The binder covers a patch of short strands and loops on an SH3b domain-containing protein from Rhodobacterales. The surface mixes exposed backbone groups and charged side chains with a few aromatic rings. Structures and effects on binding are all computed here, and none has been measured in an experiment.

Target sequence: MLRHFLLASALAGVATLAGANDLDVPITENPYRDCEAAWYSIGQVQGLNPDGDGFLSVRSGPGSHFRKLDEVYNGDRLTIYEARGDWFGVVYRDDGSDFGCSTTPRPLPYRFKGWVHRNWVRVLDIG

Starting minibinder: MERVYTREEREELLRRLREALEDVQRRKRENKERAAAGLPVRSGNATVESIVTGIDVPEGAYSLDEDEFLLKEEIRRLE

Folding the sequences together gives this model.
Amino acid sequence: MLRHFLLASALAGVATLAGANDLDVPITENPYRDCEAAWYSIGQVQGLNPDGDGFLSVRSGPGSHFRKLDEVYNGDRLTIYEARGDWFGVVYRDDGSDFGCSTTPRPLPYRFKGWVHRNWVRVLDIG
Amino acid sequence: MERVYTREEREELLRRLREALEDVQRRKRENKERAAAGLPVRSGNATVESIVTGIDVPEGAYSLDEDEFLLKEEIRRLE
Repeated sequence: MLRHFLLASALAGVATLAGANDLDVPITENPYRDCEAAWYSIGQVQGLNPDGDGFLSVRSGPGSHFRKLDEVYNGDRLTIYEARGDWFGVVYRDDGSDFGCSTTPRPLPYRFKGWVHRNWVRVLDIG
Repeated sequence: MERVYTREEREELLRRLREALEDVQRRKRENKERAAAGLPVRSGNATVESIVTGIDVPEGAYSLDEDEFLLKEEIRRLE
């Protein structure tokens, strides 16, 4: 009687956690004051050359030496959660998630997040 | 963290940064001609980071607008 070796192709479900965009420098969501103050601003990407390559890079940290994660373009809306020097920590794409406001500082939980240079971001007055 | 440079180091960095800025500006003019001709535009790879560290940076890591701005900012800081 030969026993066949069962292929344990058990469903290797790829347990990929949603929103796992690892930043070298996390963006801190800080509404520590009971979420009564605005904890983000709205920005819009602007000033990129329309006749050129035309993107603003999204970085893993607040500096030009951090790795590129993604690109944004003129007119794109950003939600700004932190500023470090000349860099904004942003959510740059809506994935339909809503984590609400935390009463304690936390790493930003949204999937499409990163750091962009403020030179190409107009901060809109209405949050 | 800001690095302290000797006078010789600073002068050499300025020379390299100015050369890179000229290259970026030339590439932006070429892209304008390419766009007008319906051809694909290109990115650059002459960044402040590559000059300061000596590490090659791949094409498309930054836009040419970003390269130009960051190069001008670094030149101003070192002058």

The binder meets this surface mainly through one loop and the third helix that follows it. In the loop, G60, A61, Y62 and S63 hydrogen-bond to the target's K68, R59, S64 and F55. In the helix, L64 lies against target D53, D65 against L48 and N49, E66 against L56, S57 and W120, and F69 against H117, N119 and W120. Each variant is made from the incumbent, the best design so far, and compared with it.

The predicted affinity conferred by A61N and E66Y trails the starting design's by a wide margin. Binder A61 hydrogen-bonds through its backbone to target R59, while E66 bonds to both the side chain and backbone of target S57. Tyrosine is bulkier and cannot reproduce a carboxylate's bonding, which may matter here. The variant cannot be placed reliably on the target, however, so its own contacts are unknown.

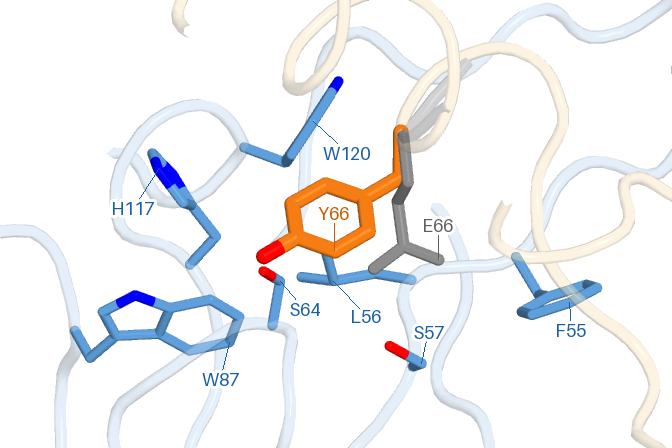
E66Y, with the variant laid onto the earlier pose near target S57 and W120, showing the old side chain in gray, the new one in orange and target residues in blue. These views use one predicted model apiece and draw its polar contacts as dashes; only those that persist from model to model count as bonds in the text.

With D23E and A61S, the binder's modelled hold on the target is stronger. Position 23, in the first helix, makes no lasting contact in either form. S61 keeps the backbone bond to target R59 and adds another through its hydroxyl. That bond is a plausible source of the gain, though the two substitutions are not tested apart. Both carry forward in the new incumbent.

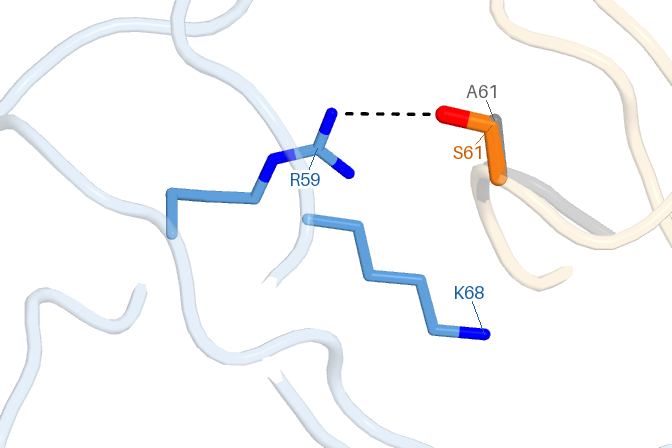
A61S beside target R59 and K68.

In the S43A and E66R variant, the computed interaction is greatly weakened, and no dependable bound arrangement emerges. Alanine removes the hydroxyl with which binder S43 bonds to target D53. Arginine at 66 puts a long, positive hydrogen-bond donor where an acceptor faced target S57. Either loss could be responsible.

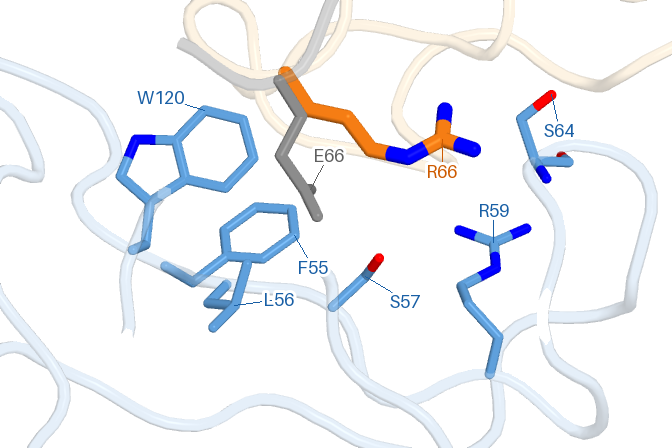
E66R laid onto the earlier pose near target L56, S57, R59 and W120.

The E30L and G60H variant's predicted affinity sinks far below the incumbent's. Position 30, in the first helix, stays clear of the target. H60 loses the backbone bond that glycine makes to target K68, and binder V41 comes away from D53. Glycine allows backbone angles that other residues resist, so histidine may reshape this loop.

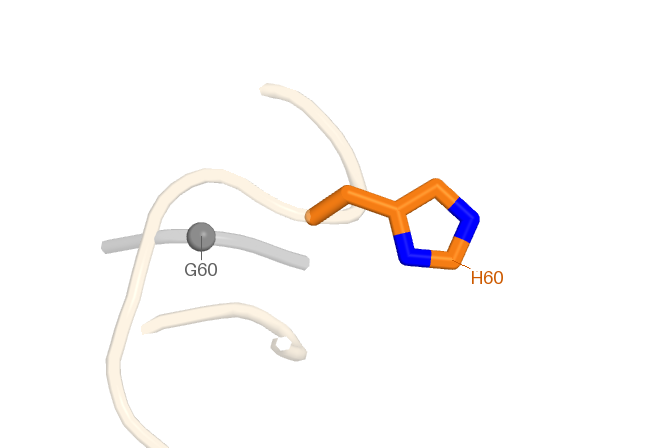
G60H, with no target residue close enough to be drawn.

The affinity expected from V41A and S63D falls well short of the incumbent's, and the model finds no convincing placement. Binder V41 rests on target D53, while S63 sits against F55 and bonds to its backbone. Alanine offers less surface to pack, and aspartate replaces a hydroxyl with a negative charge near the already acidic D53. Both are possible causes.

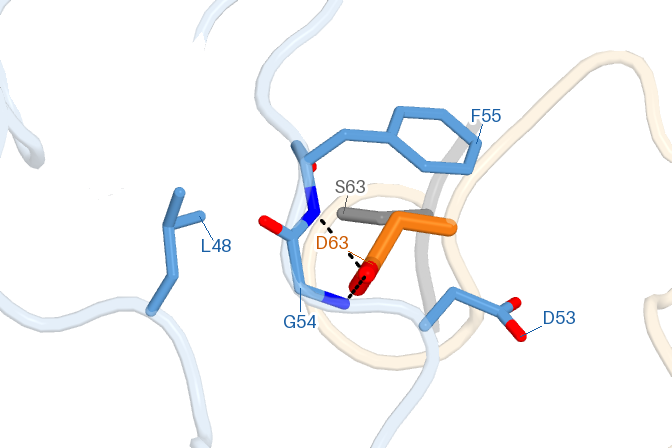
S63D near target L48, D53 and F55.

With V57Y and L64T, the binder's predicted grip is stronger. Binder loop position 57 has no persistent contact before or after. T64 keeps leucine's packing and backbone bond to target D53 and adds a side-chain bond, as suits a hydroxyl beside a carboxylate. Elsewhere, binder K32 reaches target D51, G44 bonds to D53 through its backbone, and E49 bonds to target S64. Binder S43 gives up its bond and packing with D53, and S61 loses its side-chain bond to R59. Threonine is the more direct explanation, but Y57 may contribute to the rearrangement. This pair joins the incumbent.

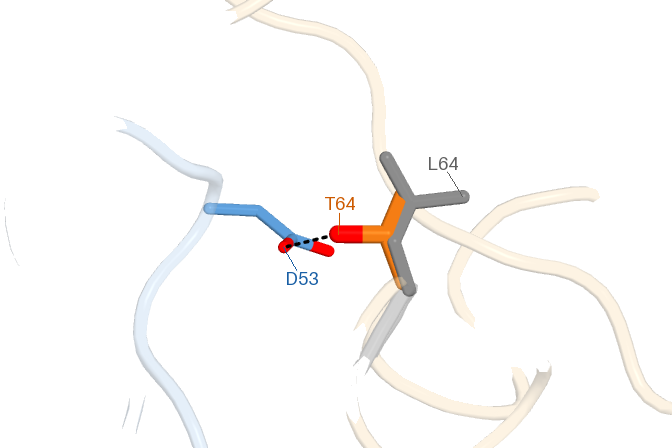
L64T beside target D53.

In the E49K and F69Y variant, the modelled interaction is much weaker. On the binder's second helix, K49 gives up glutamate's bond and packing with target S64, staying against H65 and bonding to its backbone. Y69 touches the same target H117, N119 and W120 as phenylalanine, with no new bond for its hydroxyl. S43 also replaces G44 as a bonding partner of D53. The charge reversal changes more contacts, but a cost from tyrosine cannot be excluded.

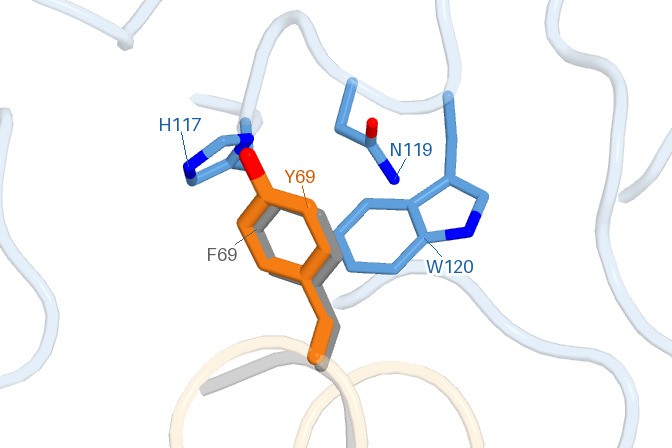
F69Y against target H117, N119 and W120, with the old binder laid onto the new pose.

The E49S and E66A variant's computed affinity drops far below the incumbent's, with no trustworthy model of the complex. Two binder glutamates are shortened at once, one bonded to target S64 and the other to S57. Alanine can make neither of E66's side-chain bonds, which suggests that simply leaving room at 66 is not enough.

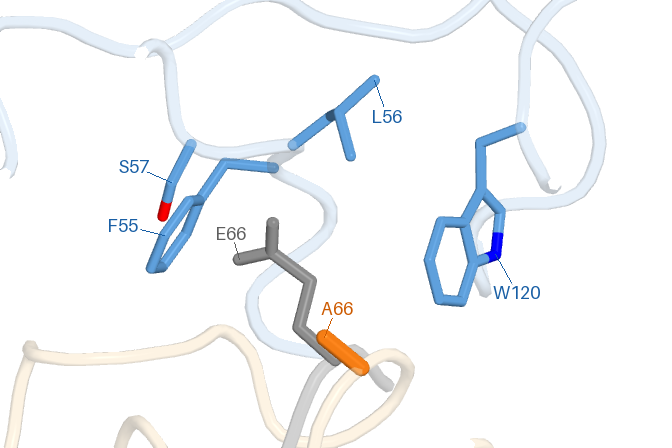
E66A near target F55, L56, S57 and W120.

The predicted affinity conferred by R42Y and S43E trails the incumbent's. Binder loop position 42 only grazes target D53 with either side chain. E43 packs on D53 and F55 more fully than serine does, but brings its charge close to target E71. Binder G44 loses its bond to D53, and L70 leaves target S64. Repulsion and these losses may outweigh the added packing.

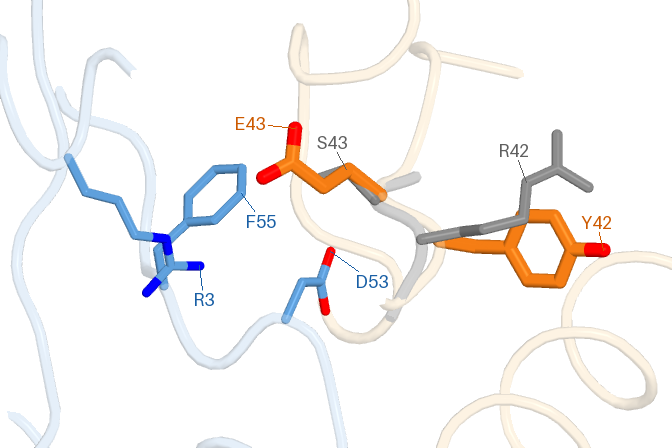
S43E and R42Y near target R3, D53 and F55.

With R42K and D65V, the binder's expected hold is far weaker. K42, like arginine, just brushes target D53. Binder D65 sits near that same acid, so a neutral replacement might seem attractive. V65 touches target N49 and W120, but loses the bond to N49's backbone and the packing on L48. Binder K32 also leaves D51, and E49 loses its bond to target S64. Aspartate's bond may be worth more than relief from repulsion.

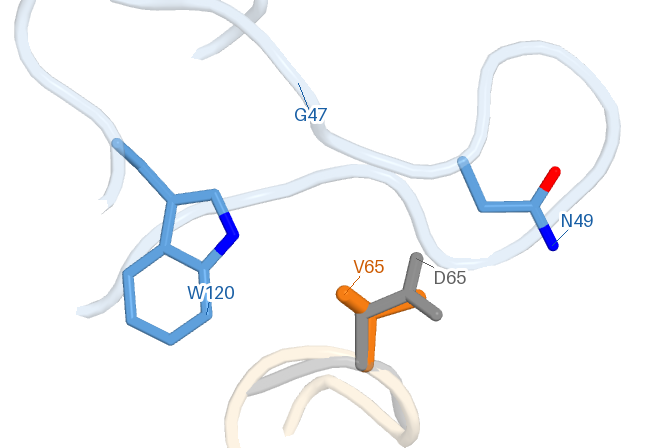
D65V near target G47, N49 and W120, with the old binder laid onto the new pose.

In the S61A and D65A variant, the computed interaction is sharply weakened. Binder A61 retains the backbone bond to target R59. A65 touches only W120, abandoning target L48 and N49, and binder S43 again takes over from G44 at D53. Valine and alanine at 65 both lose the N49 bond, which supports a role for it, although neither substitution is made alone.

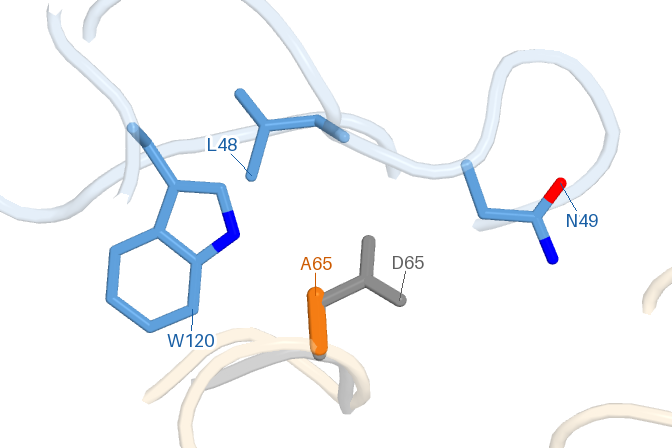
D65A near target L48, N49 and W120.

The T64F and F69M variant's predicted affinity lies far below the incumbent's. Binder F64 keeps only the backbone bond to target D53, losing threonine's side-chain bond and packing, and the K32 and G44 contacts disappear too. M69 still meets target H117, N119 and W120, though a flexible chain may fit them less well than a flat ring.

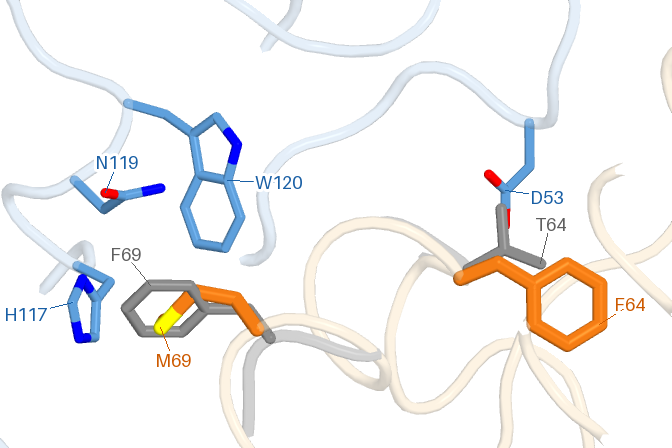
T64F and F69M beside target D53, H117, N119 and W120.

The modelled affinity conferred by E49F and E66D is lower than the incumbent's. The binder shifts on the target. F49 lies across target H65, F66 and R67 and bonds to S64 backbone to backbone. Binder D66 keeps the bond to target S57's backbone and gains one to W120, but loses S57's side chain. A shorter acid seems to do only part of glutamate's job, though the shift makes the two substitutions hard to separate.

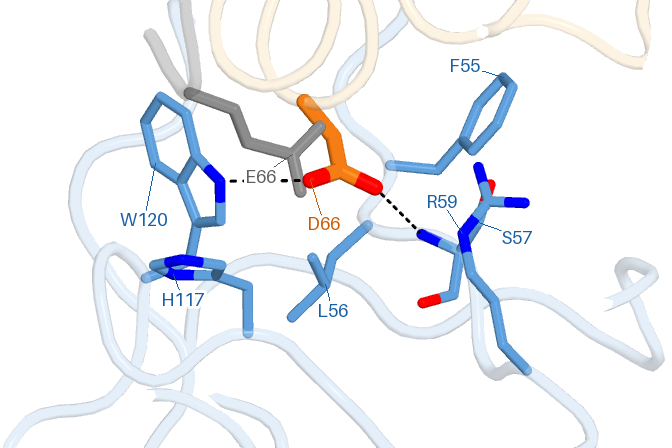
E66D near target L56, S57 and W120.

With F69D and L70G, the binder's predicted hold is weaker. Binder D69 bonds to target N119 and still touches W120, but leaves H117. G70 loses leucine's contact with target S64, and glycine may also loosen the third helix. The new polar bond apparently does not repay what the pair removes.

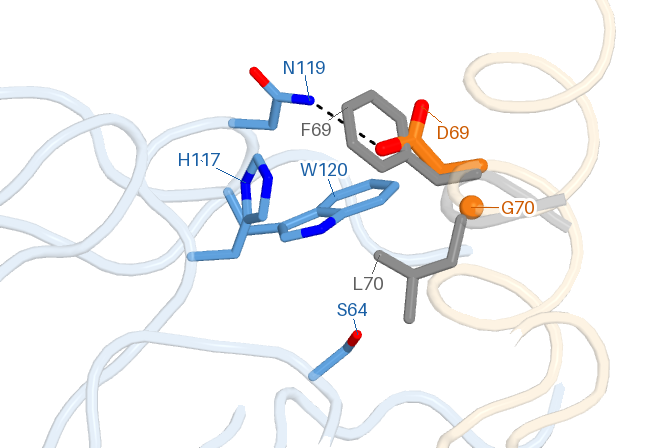
F69D and L70G near target S64, H117, N119 and W120.

In the R42E and E66F variant, the expected interaction is greatly weakened. Binder E42 remains at the fringe of target D53. F66 finds target S64, W87, H117 and W120, but forfeits both bonds to S57, while binder E49 loses its packing on target S64 and H65. Even with aromatic neighbours, a ring appears to be a poor trade for the carboxylate.

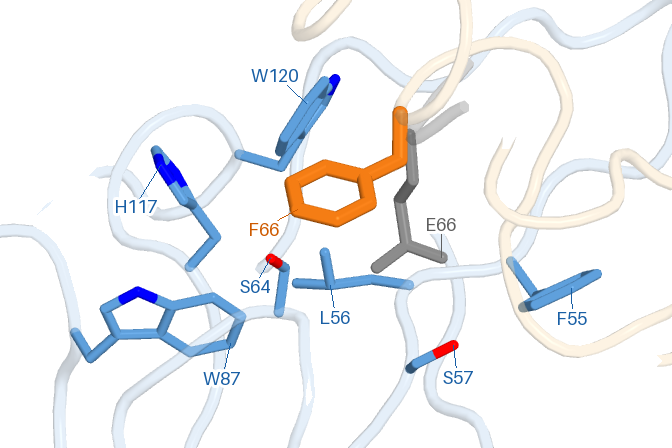
E66F among target S57, S64, W87, H117 and W120.

The I55E and S61A variant's computed affinity sinks below the incumbent's. Binder loop position 55 makes no sustained contact in either form, and A61 keeps the backbone bond to target R59. Since S61's side-chain bond is already absent in the incumbent, the contacts do not explain this decline.

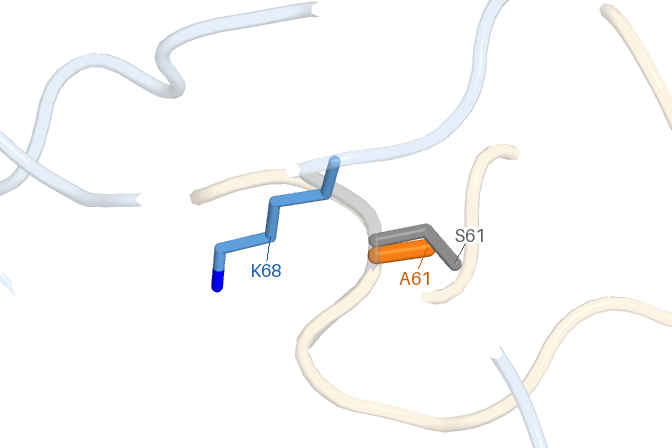
S61A near target K68, with the old binder laid onto the new pose.

The best design carries D23E, V57Y, A61S and L64T. Its interface is modelled with confidence, and its predicted binding is far better than the starting design's.

Final sequence: MERVYTREEREELLRRLREALEEVQRRKRENKERAAAGLPVRSGNATVESIVTGIDYPEGSYSTDEDEFLLKEEIRRLE

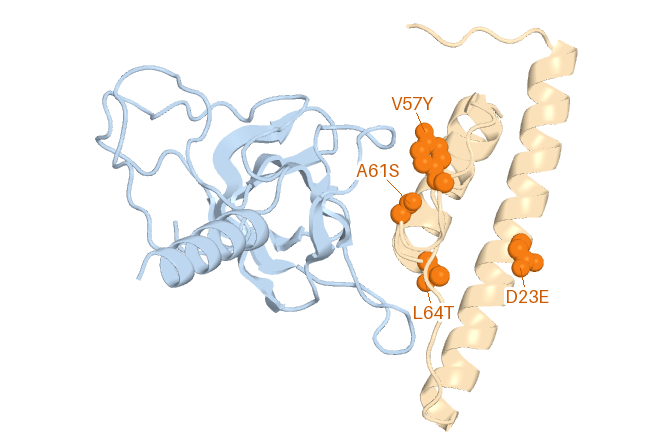
The whole final complex, with the target in pale blue, the binder in pale orange and the side chains that differ from the start as orange spheres.

The predictions favor a binder that hydrogen-bonds to this target from positions 60 to 66, with the caveat that every substitution is judged as part of a pair. The most consistent preference is glutamate at binder 66, reaching both the backbone and side chain of target S57. Aspartate at 65 is favored for its bond to target N49, threonine at 64 for D53, and serines at 61 and 63 beside R59 and F55. Glycine at 60 preserves the backbone bond to target K68, and Y62, never varied, bridges R59 and S64. Around this core, the models prefer phenylalanine at 69 against target H117, N119 and W120, and glutamate at 49 against target S64 and H65. They argue against bulky rings at binder 60, 64 and 66, new acids at 43 and 63, and trading the carboxylates at 65 and 66 for nonpolar contact.